Scientist: The target is RQC P-site tRNA stabilizing factor: MRIDKFLKNSRIIKRRTVAKEACEQGRVLVNGKIAKPGTLVNVGDIIEINFGTRTMKIEVLQLLEHVTKDNAHNMYNII

The starting nanobody, numbered sequentially rather than by an antibody scheme, is: QLQLVESGGGLVQAGGSLRLSCTASGSAIMMGWFRQGPGKEREFVAVIRVSDGSTHYVDSVKGRFTISRDNAKNTLYLQMNSLKSEDTAVYYCAAKSSRQVSGFNYWGKGTRVTVSS

In silico complex, binder last:
Amino acid sequence: MRIDKFLKNSRIIKRRTVAKEACEQGRVLVNGKIAKPGTLVNVGDIIEINFGTRTMKIEVLQLLEHVTKDNAHNMYNII
Amino acid sequence: QLQLVESGGGLVQAGGSLRLSCTASGSAIMMGWFRQGPGKEREFVAVIRVSDGSTHYVDSVKGRFTISRDNAKNTLYLQMNSLKSEDTAVYYCAAKSSRQVSGFNYWGKGTRVTVSS
């Protein structure tokens, strides 16, 4: 699953275009490397997102193609 | 270079219990259990972070399954209680060896769990 889609589906970044922009600005790391919008995400990956005022660090638990508000949080754990 | 060997699978009646074991030959930063039921995709079950012992579970197993690790034996466990027919699957041990690798990069061959009514 692409990182920009993962961020949208997990509801960490609601819009895919905003997630893509965050990657292009160097604000998203996957396993310690700056991610491109098309970087593939796997279960067990460590993702760090810089929101400017705070940094969020997560571990990927599931790659859900079809999400609801109730199951989106099951895609990751905050660390 | 990291080998994972599962054991403890078998046939059990619904409502019963099993404990799975996974012996690791080396170091990991995260370890977990995944399962693949008949005709289904492999799904996440539980993970433990080695550094602090924090754990996370898929909702369908919360309160019934417990992941744990014996650091001295380098062994991962999954205690499965109140088993249901839906828990029938091949269970895989998995490990993430370092922060730099993508995903869980080491996998066991799996151990079969069959829950009968």

Colleague: Every structure and outcome here is a computed prediction, not a laboratory measurement.

Scientist: The binder's Arg99 sits near the target's Lys57, another positive charge. Is the R99H mutant a stronger binder?

Colleague: No, it's predicted to bind about as well, so the starting design remains the current lead. His99 only grazes target Asn31 and Ile46. Elsewhere, binder Val47 settles against target Leu61, and binder Lys96 gains a hydrogen bond to the target's Gly44 backbone. Relieving the charge repulsion seems insufficient by itself.

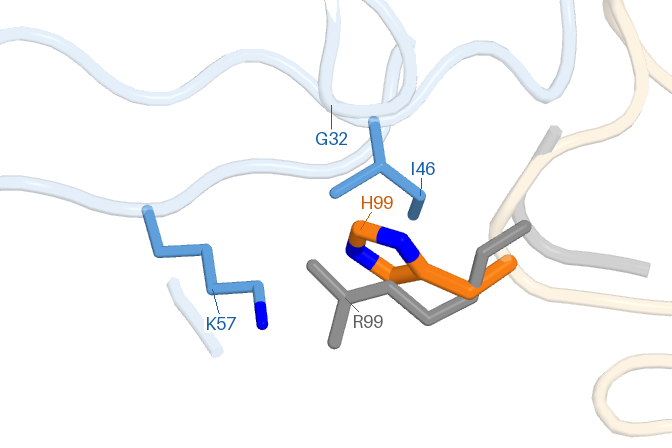
R99H near target Gly32, Ile46 and Lys57, with the old side chain gray, the new one orange and target residues blue. Here and below, any dashes link polar atoms that lie close in one sampled model; the description keeps to bonds found in a majority of the models.

Scientist: Binder Ser102 hydrogen-bonds to target Asn42. Is S102Q a neutral change as far as binding goes?

Colleague: No, it's predicted to be detrimental. Gln102 can't be placed reliably, but its longer side chain may overshoot a partner that serine's short hydroxyl reaches comfortably.

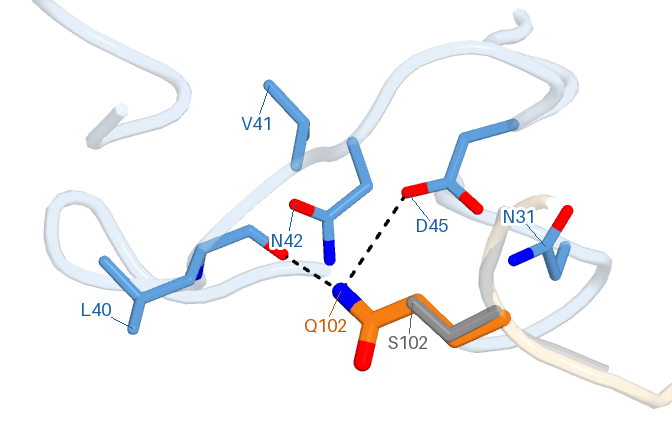
S102Q near target Asn31, Asn42 and Asp45.

Scientist: Binder Lys96 hydrogen-bonds to target Asn31, which binder Gln100 just brushes. After K96L and Q100S together, does the nanobody bind more or less avidly?

Colleague: Less avidly, the prediction suggests. Neither new residue has a dependable position. Leucine can't make lysine's side-chain hydrogen bond, which is a plausible cause, though this mutant doesn't separate the two swaps.

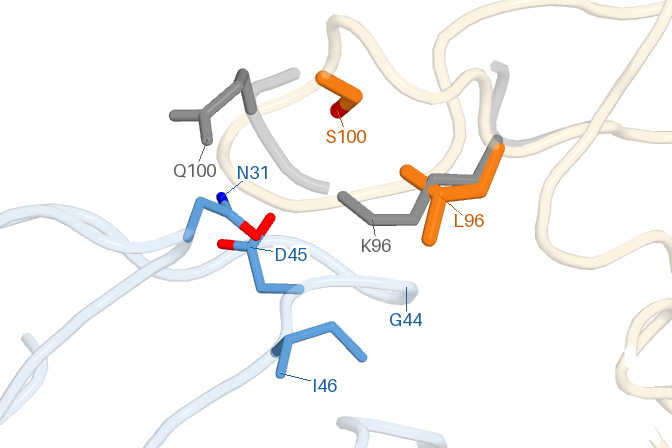
K96L and Q100S laid onto the earlier design's pose, near target Asn31, Gly44, Asp45 and Ile46.

Scientist: Binder Val47 hardly reaches target Leu61, and binder Arg99 still lies near target Lys57. If the current lead acquires V47I and R99M, which direction would binding move?

Colleague: Upward, by the prediction, and this mutant becomes the current lead. Ile47 rests against target Leu61 and Met99 against target Ile46. Binder Lys96 gains a hydrogen bond to the target's Gly44 backbone, while binder Arg49 loses contact with target Ile79. Added hydrophobic contact may explain the gain, but either swap could be responsible.

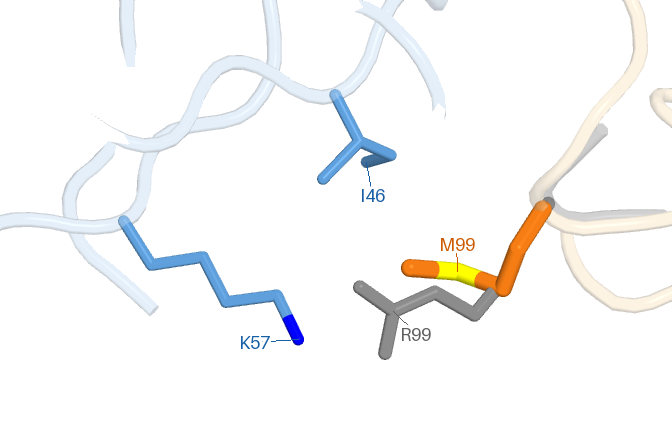
R99M near target Ile46 and Lys57.

Scientist: Binder His56 lies against target Leu61 and Asn77, hydrogen-bonding to the latter. Is the H56D mutant a stronger binder?

Colleague: No, it's expected to be weaker. Where Asp56 would sit is uncertain. A short, charged carboxylate is probably a poor substitute for a ring that can both cover a leucine and form a hydrogen bond.

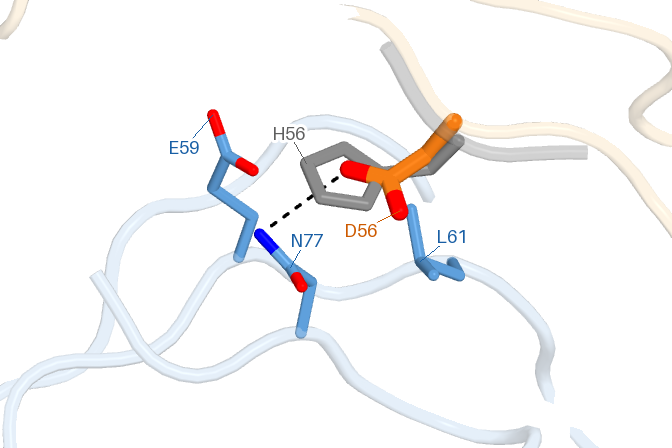
H56D near target Glu59, Leu61 and Asn77.

Scientist: Binder Gly103 makes a backbone hydrogen bond to Asp45, on a target strand. Is G103N neutral for binding?

Colleague: No, it's predicted to be severely detrimental. No trustworthy placement emerges for Asn103. There may be no room for a side chain, or the loop may need backbone angles that only glycine adopts easily.

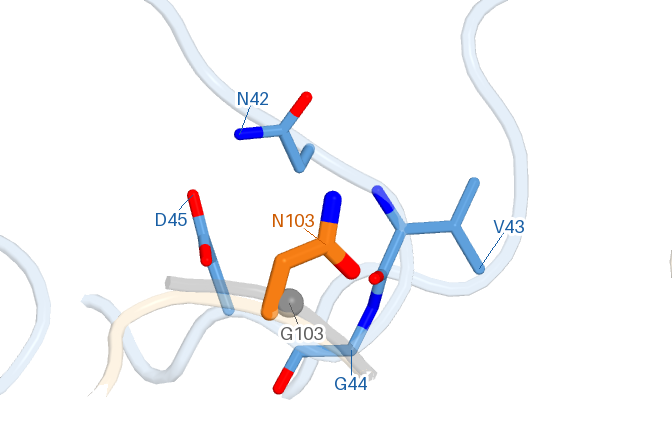
G103N laid onto the earlier design's pose, near target Asn42, Val43, Gly44 and Asp45.

Scientist: Binder Gln100 only skims target Asn31. After Q100T, is binding more or less avid?

Colleague: Apparently neither; computed binding looks unchanged, and the current lead keeps glutamine. Thr100 makes the same glancing contact, suggesting that neither side chain contributes much.

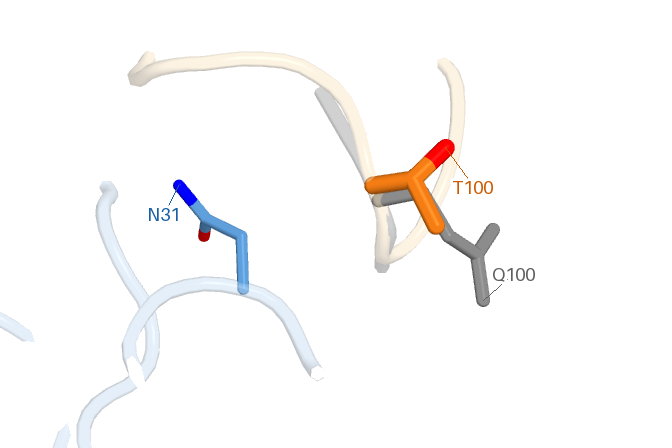
Q100T near target Asn31.

Scientist: Back to binder Gly103 and its backbone bond to target Asp45. If the current lead acquires G103Y, which way would binding go?

Colleague: Steeply downward, according to the prediction. Tyr103 has no reliable position. If this stretch of backbone must approach the target closely, a bulky ring would be hard to accommodate.

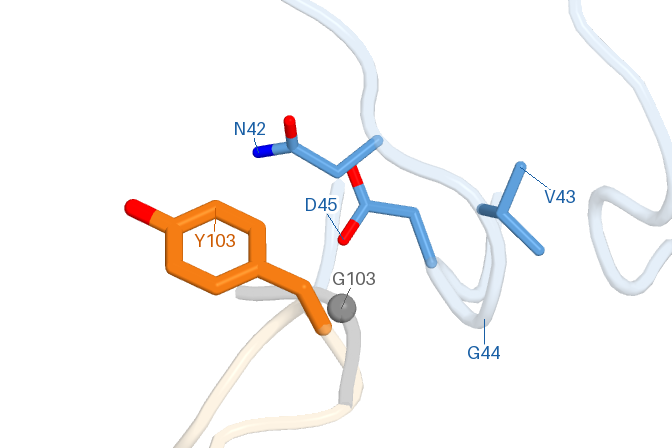
G103Y laid onto the earlier design's pose, near target Asn42, Val43, Gly44 and Asp45.

Scientist: Binder Lys96 now hydrogen-bonds to target Asn31 and the Gly44 backbone, and also leans on that glycine. Is the single mutant K96L a stronger binder?

Colleague: No, it's modelled as far weaker, and here the loss belongs to this swap alone. Leu96's placement is unresolved, but lysine's long reach and hydrogen-bonding tip are probably what this polar spot needs.

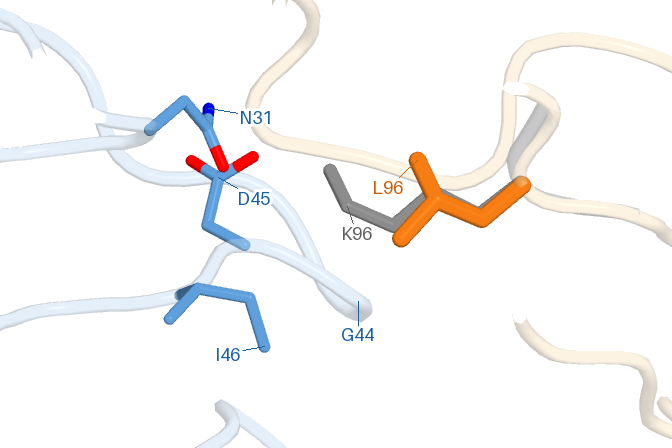
K96L laid onto the earlier design's pose, near target Asn31, Gly44, Asp45 and Ile46.

Scientist: Binder His56 contacts target Leu61 and bonds to Asn77, while binder Gln100 grazes target Asn31. Is H56Y with Q100D a neutral change?

Colleague: No, the pair is predicted to be very harmful. Neither residue can be located with confidence. Tyrosine may be too large for histidine's site, or aspartate's charge may be unwelcome; their effects can't be separated here.

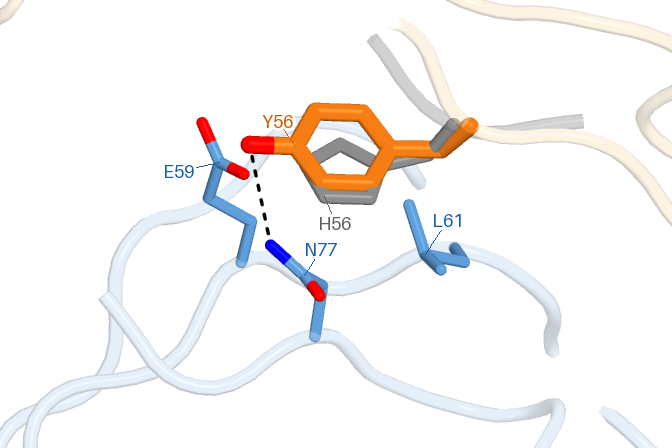
H56Y near target Glu59, Leu61 and Asn77.

Scientist: Binder Met99 rests on target Ile46. After M99V, does the nanobody hold on more or less avidly?

Colleague: Neither, it seems; predicted binding is about the same, so methionine stays. Val99 also sits against target Ile46, suggesting that hydrophobic side chains of different lengths can serve this patch of strand.

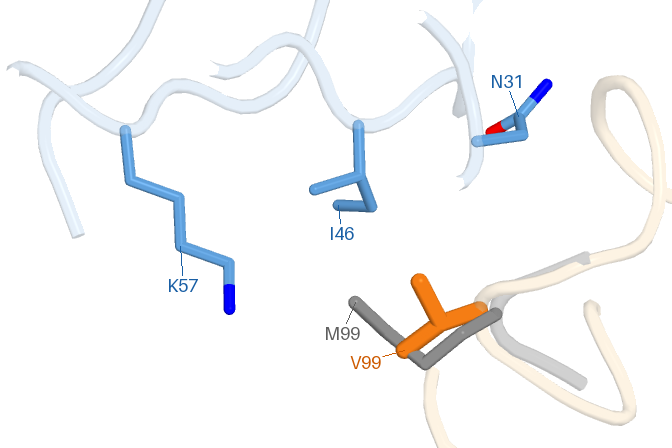
M99V near target Asn31, Ile46 and Lys57.

Scientist: Binder Val101 makes a backbone hydrogen bond to Asn31, in a target loop. Supposing the current lead acquires V101S, where would binding move?

Colleague: Upward, the model indicates, so the current lead takes on Ser101. The backbone bond persists. Binder Met99 gains contact with target Asn31, while binder Lys96 loses both its bond and its packing with target Gly44. These contacts don't clearly explain the gain, though a small polar side chain may suit the binder's loop better.

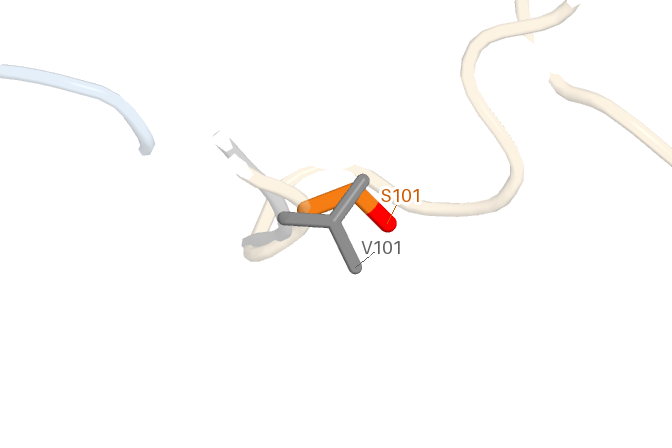
V101S, with no target residue close enough to be drawn.

Scientist: Binder Phe104 covers target Val43 and Gly44, with a backbone-to-backbone hydrogen bond to Val43. Binder His56 still engages target Leu61 and Asn77. Is the mutant with H56Y and F104Y a stronger binder?

Colleague: No, it's predicted to be much weaker. Tyr56 keeps the bond and contact with target Asn77 but loses Leu61. Tyr104 keeps its packing and bonds to target Glu59, but the backbone bond is gone. Binder Asp59 gains a hydrogen bond to target Asn74, while binder Met30, Ile47 and Met99 lose contact with target Gly44, Glu59 and Asn31, respectively. The new bonds apparently can't compensate for a disturbed fit, whichever swap causes it.

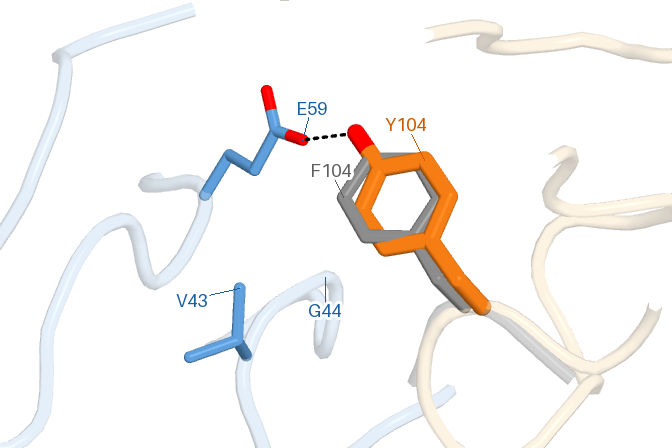
F104Y near target Val43, Gly44 and Glu59.

Scientist: Binder Met30 lies against target Gly44 and Glu59. Is M30R neutral as far as binding goes?

Colleague: Yes, it's neutral in the prediction, and it isn't kept. Arg30 forms a salt bridge with target Glu59 in place of methionine's packing. Binder Ile47 loses contact with that glutamate, and binder Met99 with target Asn31. The charge pair may just offset those losses.

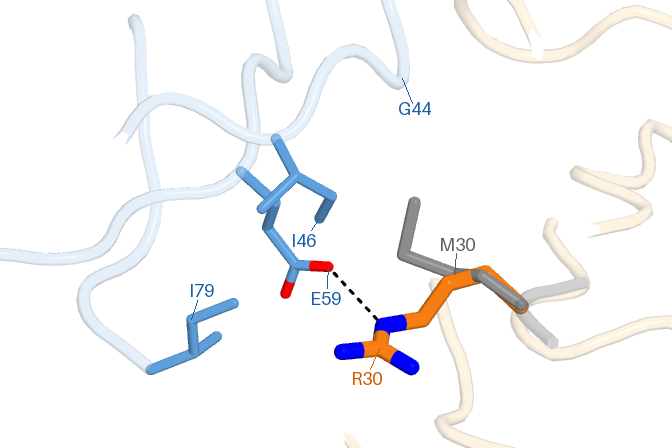
M30R near target Gly44, Ile46, Glu59 and Ile79.

Scientist: Binder Gly103's backbone partner, target Asp45, is acidic. After G103K, is binding more or less avid?

Colleague: Far less avid, as modelled. Lys103 finds no well-defined position. Any attraction to the aspartate seems outweighed by the cost of replacing glycine.

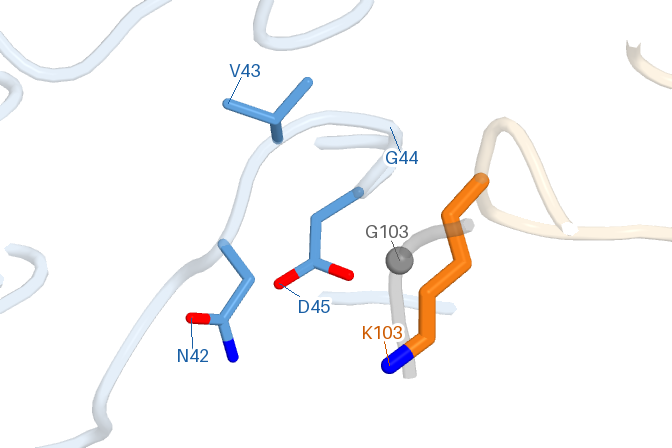
G103K near target Asn42, Val43, Gly44 and Asp45.

Scientist: Binder Ser101 has that backbone bond to target Asn31. If the current lead acquires S101E, which direction would binding take?

Colleague: Sharply downward, the prediction says. Glu101 loses the bond and only brushes target Asn31 and Asp45, while binder Met99 also slips off that asparagine. A longer, negative side chain near the target's aspartate may push the loop out of place.

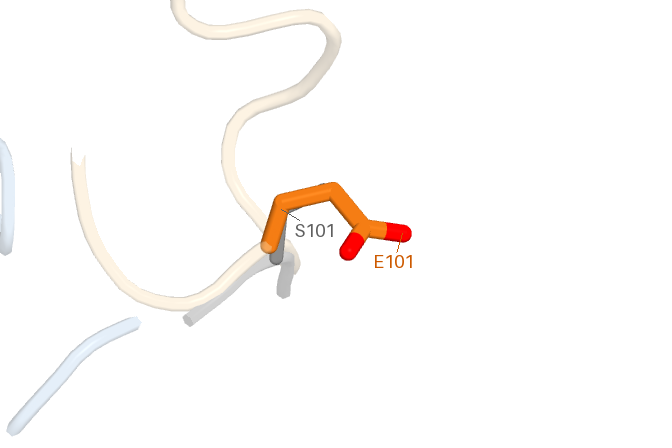
S101E, with no target residue near enough to be shown.

Scientist: Binder Met30 touches target Gly44 and Glu59, and binder Phe104 has its packing on target Val43 and Gly44 plus the backbone bond. Is the mutant with M30K and F104W a stronger binder?

Colleague: No, its computed binding is far weaker, and both new residues have uncertain positions. Since position 30 tolerates arginine, tryptophan's bulk is the likelier cause, but neither swap appears alone.

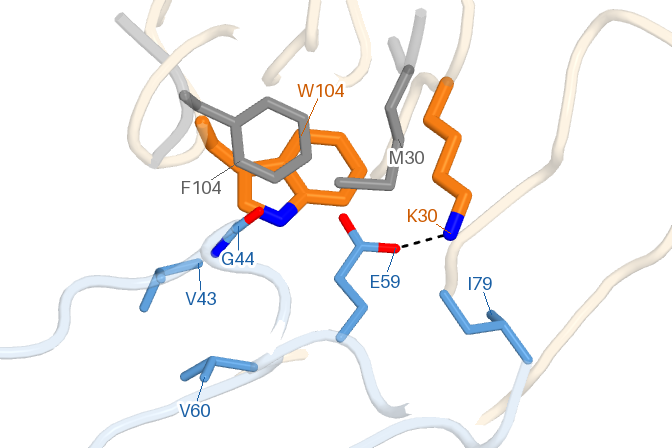
F104W and M30K near target Val43, Gly44, Glu59 and Ile79.

Scientist: With Ser101 in the current lead, binder Gly103 still bonds to target Asp45. Is G103N a neutral change in this setting?

Colleague: No, it's again predicted to be highly detrimental, with no dependable placement for Asn103. The nearby serine doesn't appear to relax the need for glycine.

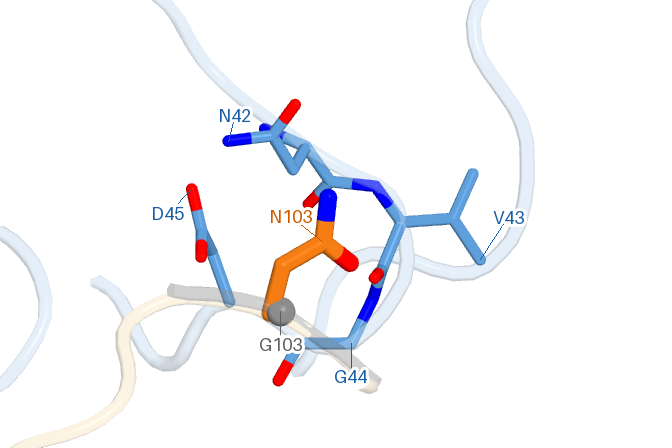
G103N overlaid on the earlier design's pose, near target Asn42, Val43, Gly44 and Asp45.

Scientist: Binder Ile47 presses against target Glu59 and Leu61. After I47V restores the starting residue, does the nanobody bind more or less avidly?

Colleague: More avidly, by the prediction, and this becomes the current lead. Val47 only grazes those two residues, so the contacts don't explain the improvement. It suggests that R99M drives the earlier paired gain, although position 101 has changed in between.

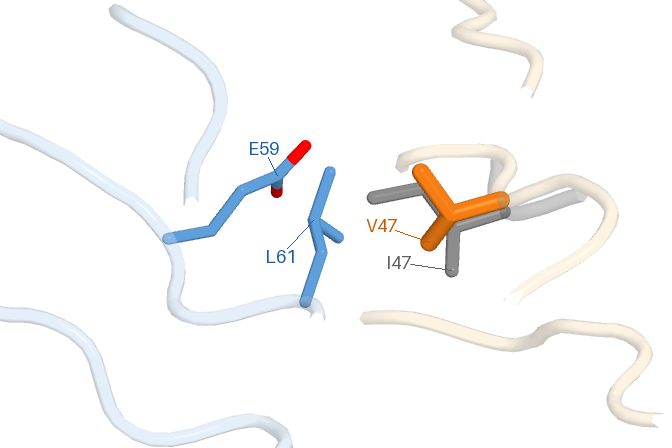
I47V near target Glu59 and Leu61.

Scientist: Which design comes out best overall?

Colleague: That last mutant, which differs from the start by R99M and V101S. Its predicted binding is far better than the starting design's, and its interface is modelled with moderate confidence. Its sequence is: QLQLVESGGGLVQAGGSLRLSCTASGSAIMMGWFRQGPGKEREFVAVIRVSDGSTHYVDSVKGRFTISRDNAKNTLYLQMNSLKSEDTAVYYCAAKSSMQSSGFNYWGKGTRVTVSS

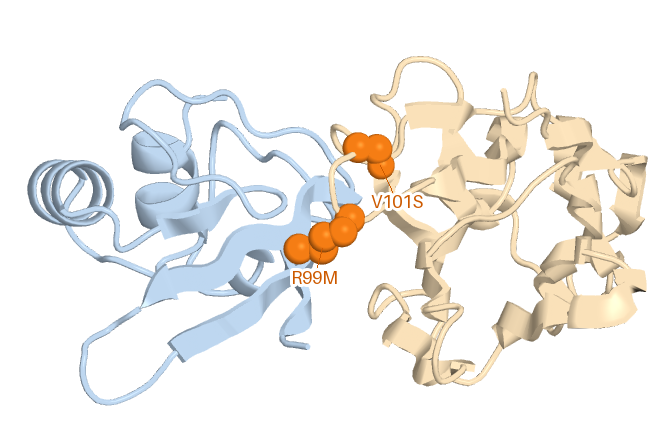
The whole final complex, with the target pale blue, the binder pale orange and the side chains that differ from the start as orange spheres.

Scientist: So what does this target want from a binder?

Colleague: The predictions favor a binder loop fitted closely against target Asn31 and the stretch from Asn42 to Ile46. Binder Ser101, Gly103 and Phe104 supply backbone hydrogen bonds to target Asn31, Asp45 and Val43, respectively. Within that loop, they favor lysine at 96 to reach target Asn31, methionine or valine at 99 against target Ile46, a small residue at 101, serine at 102 for target Asn42, and glycine at 103. Phenylalanine is the safest choice at 104, though its replacements appear only in pairs.

Outside that loop, they favor histidine at binder position 56, against target Leu61 and Asn77, and valine over isoleucine at 47. Binder Phe34, Phe44, Arg49 and Asp59 also meet target Val43, Leu61, Ile79 and His73, respectively, but no mutant tests them. There is some latitude in the binder at 30, which accepts methionine or arginine, and at 100, which accepts glutamine or threonine.

The predictions argue against giving the binder a side chain at 103, leucine at 96, glutamine at 102, or an acidic residue at 56 or 101. They also give no reason to trade existing packing or backbone bonds for a new hydrogen bond or salt bridge.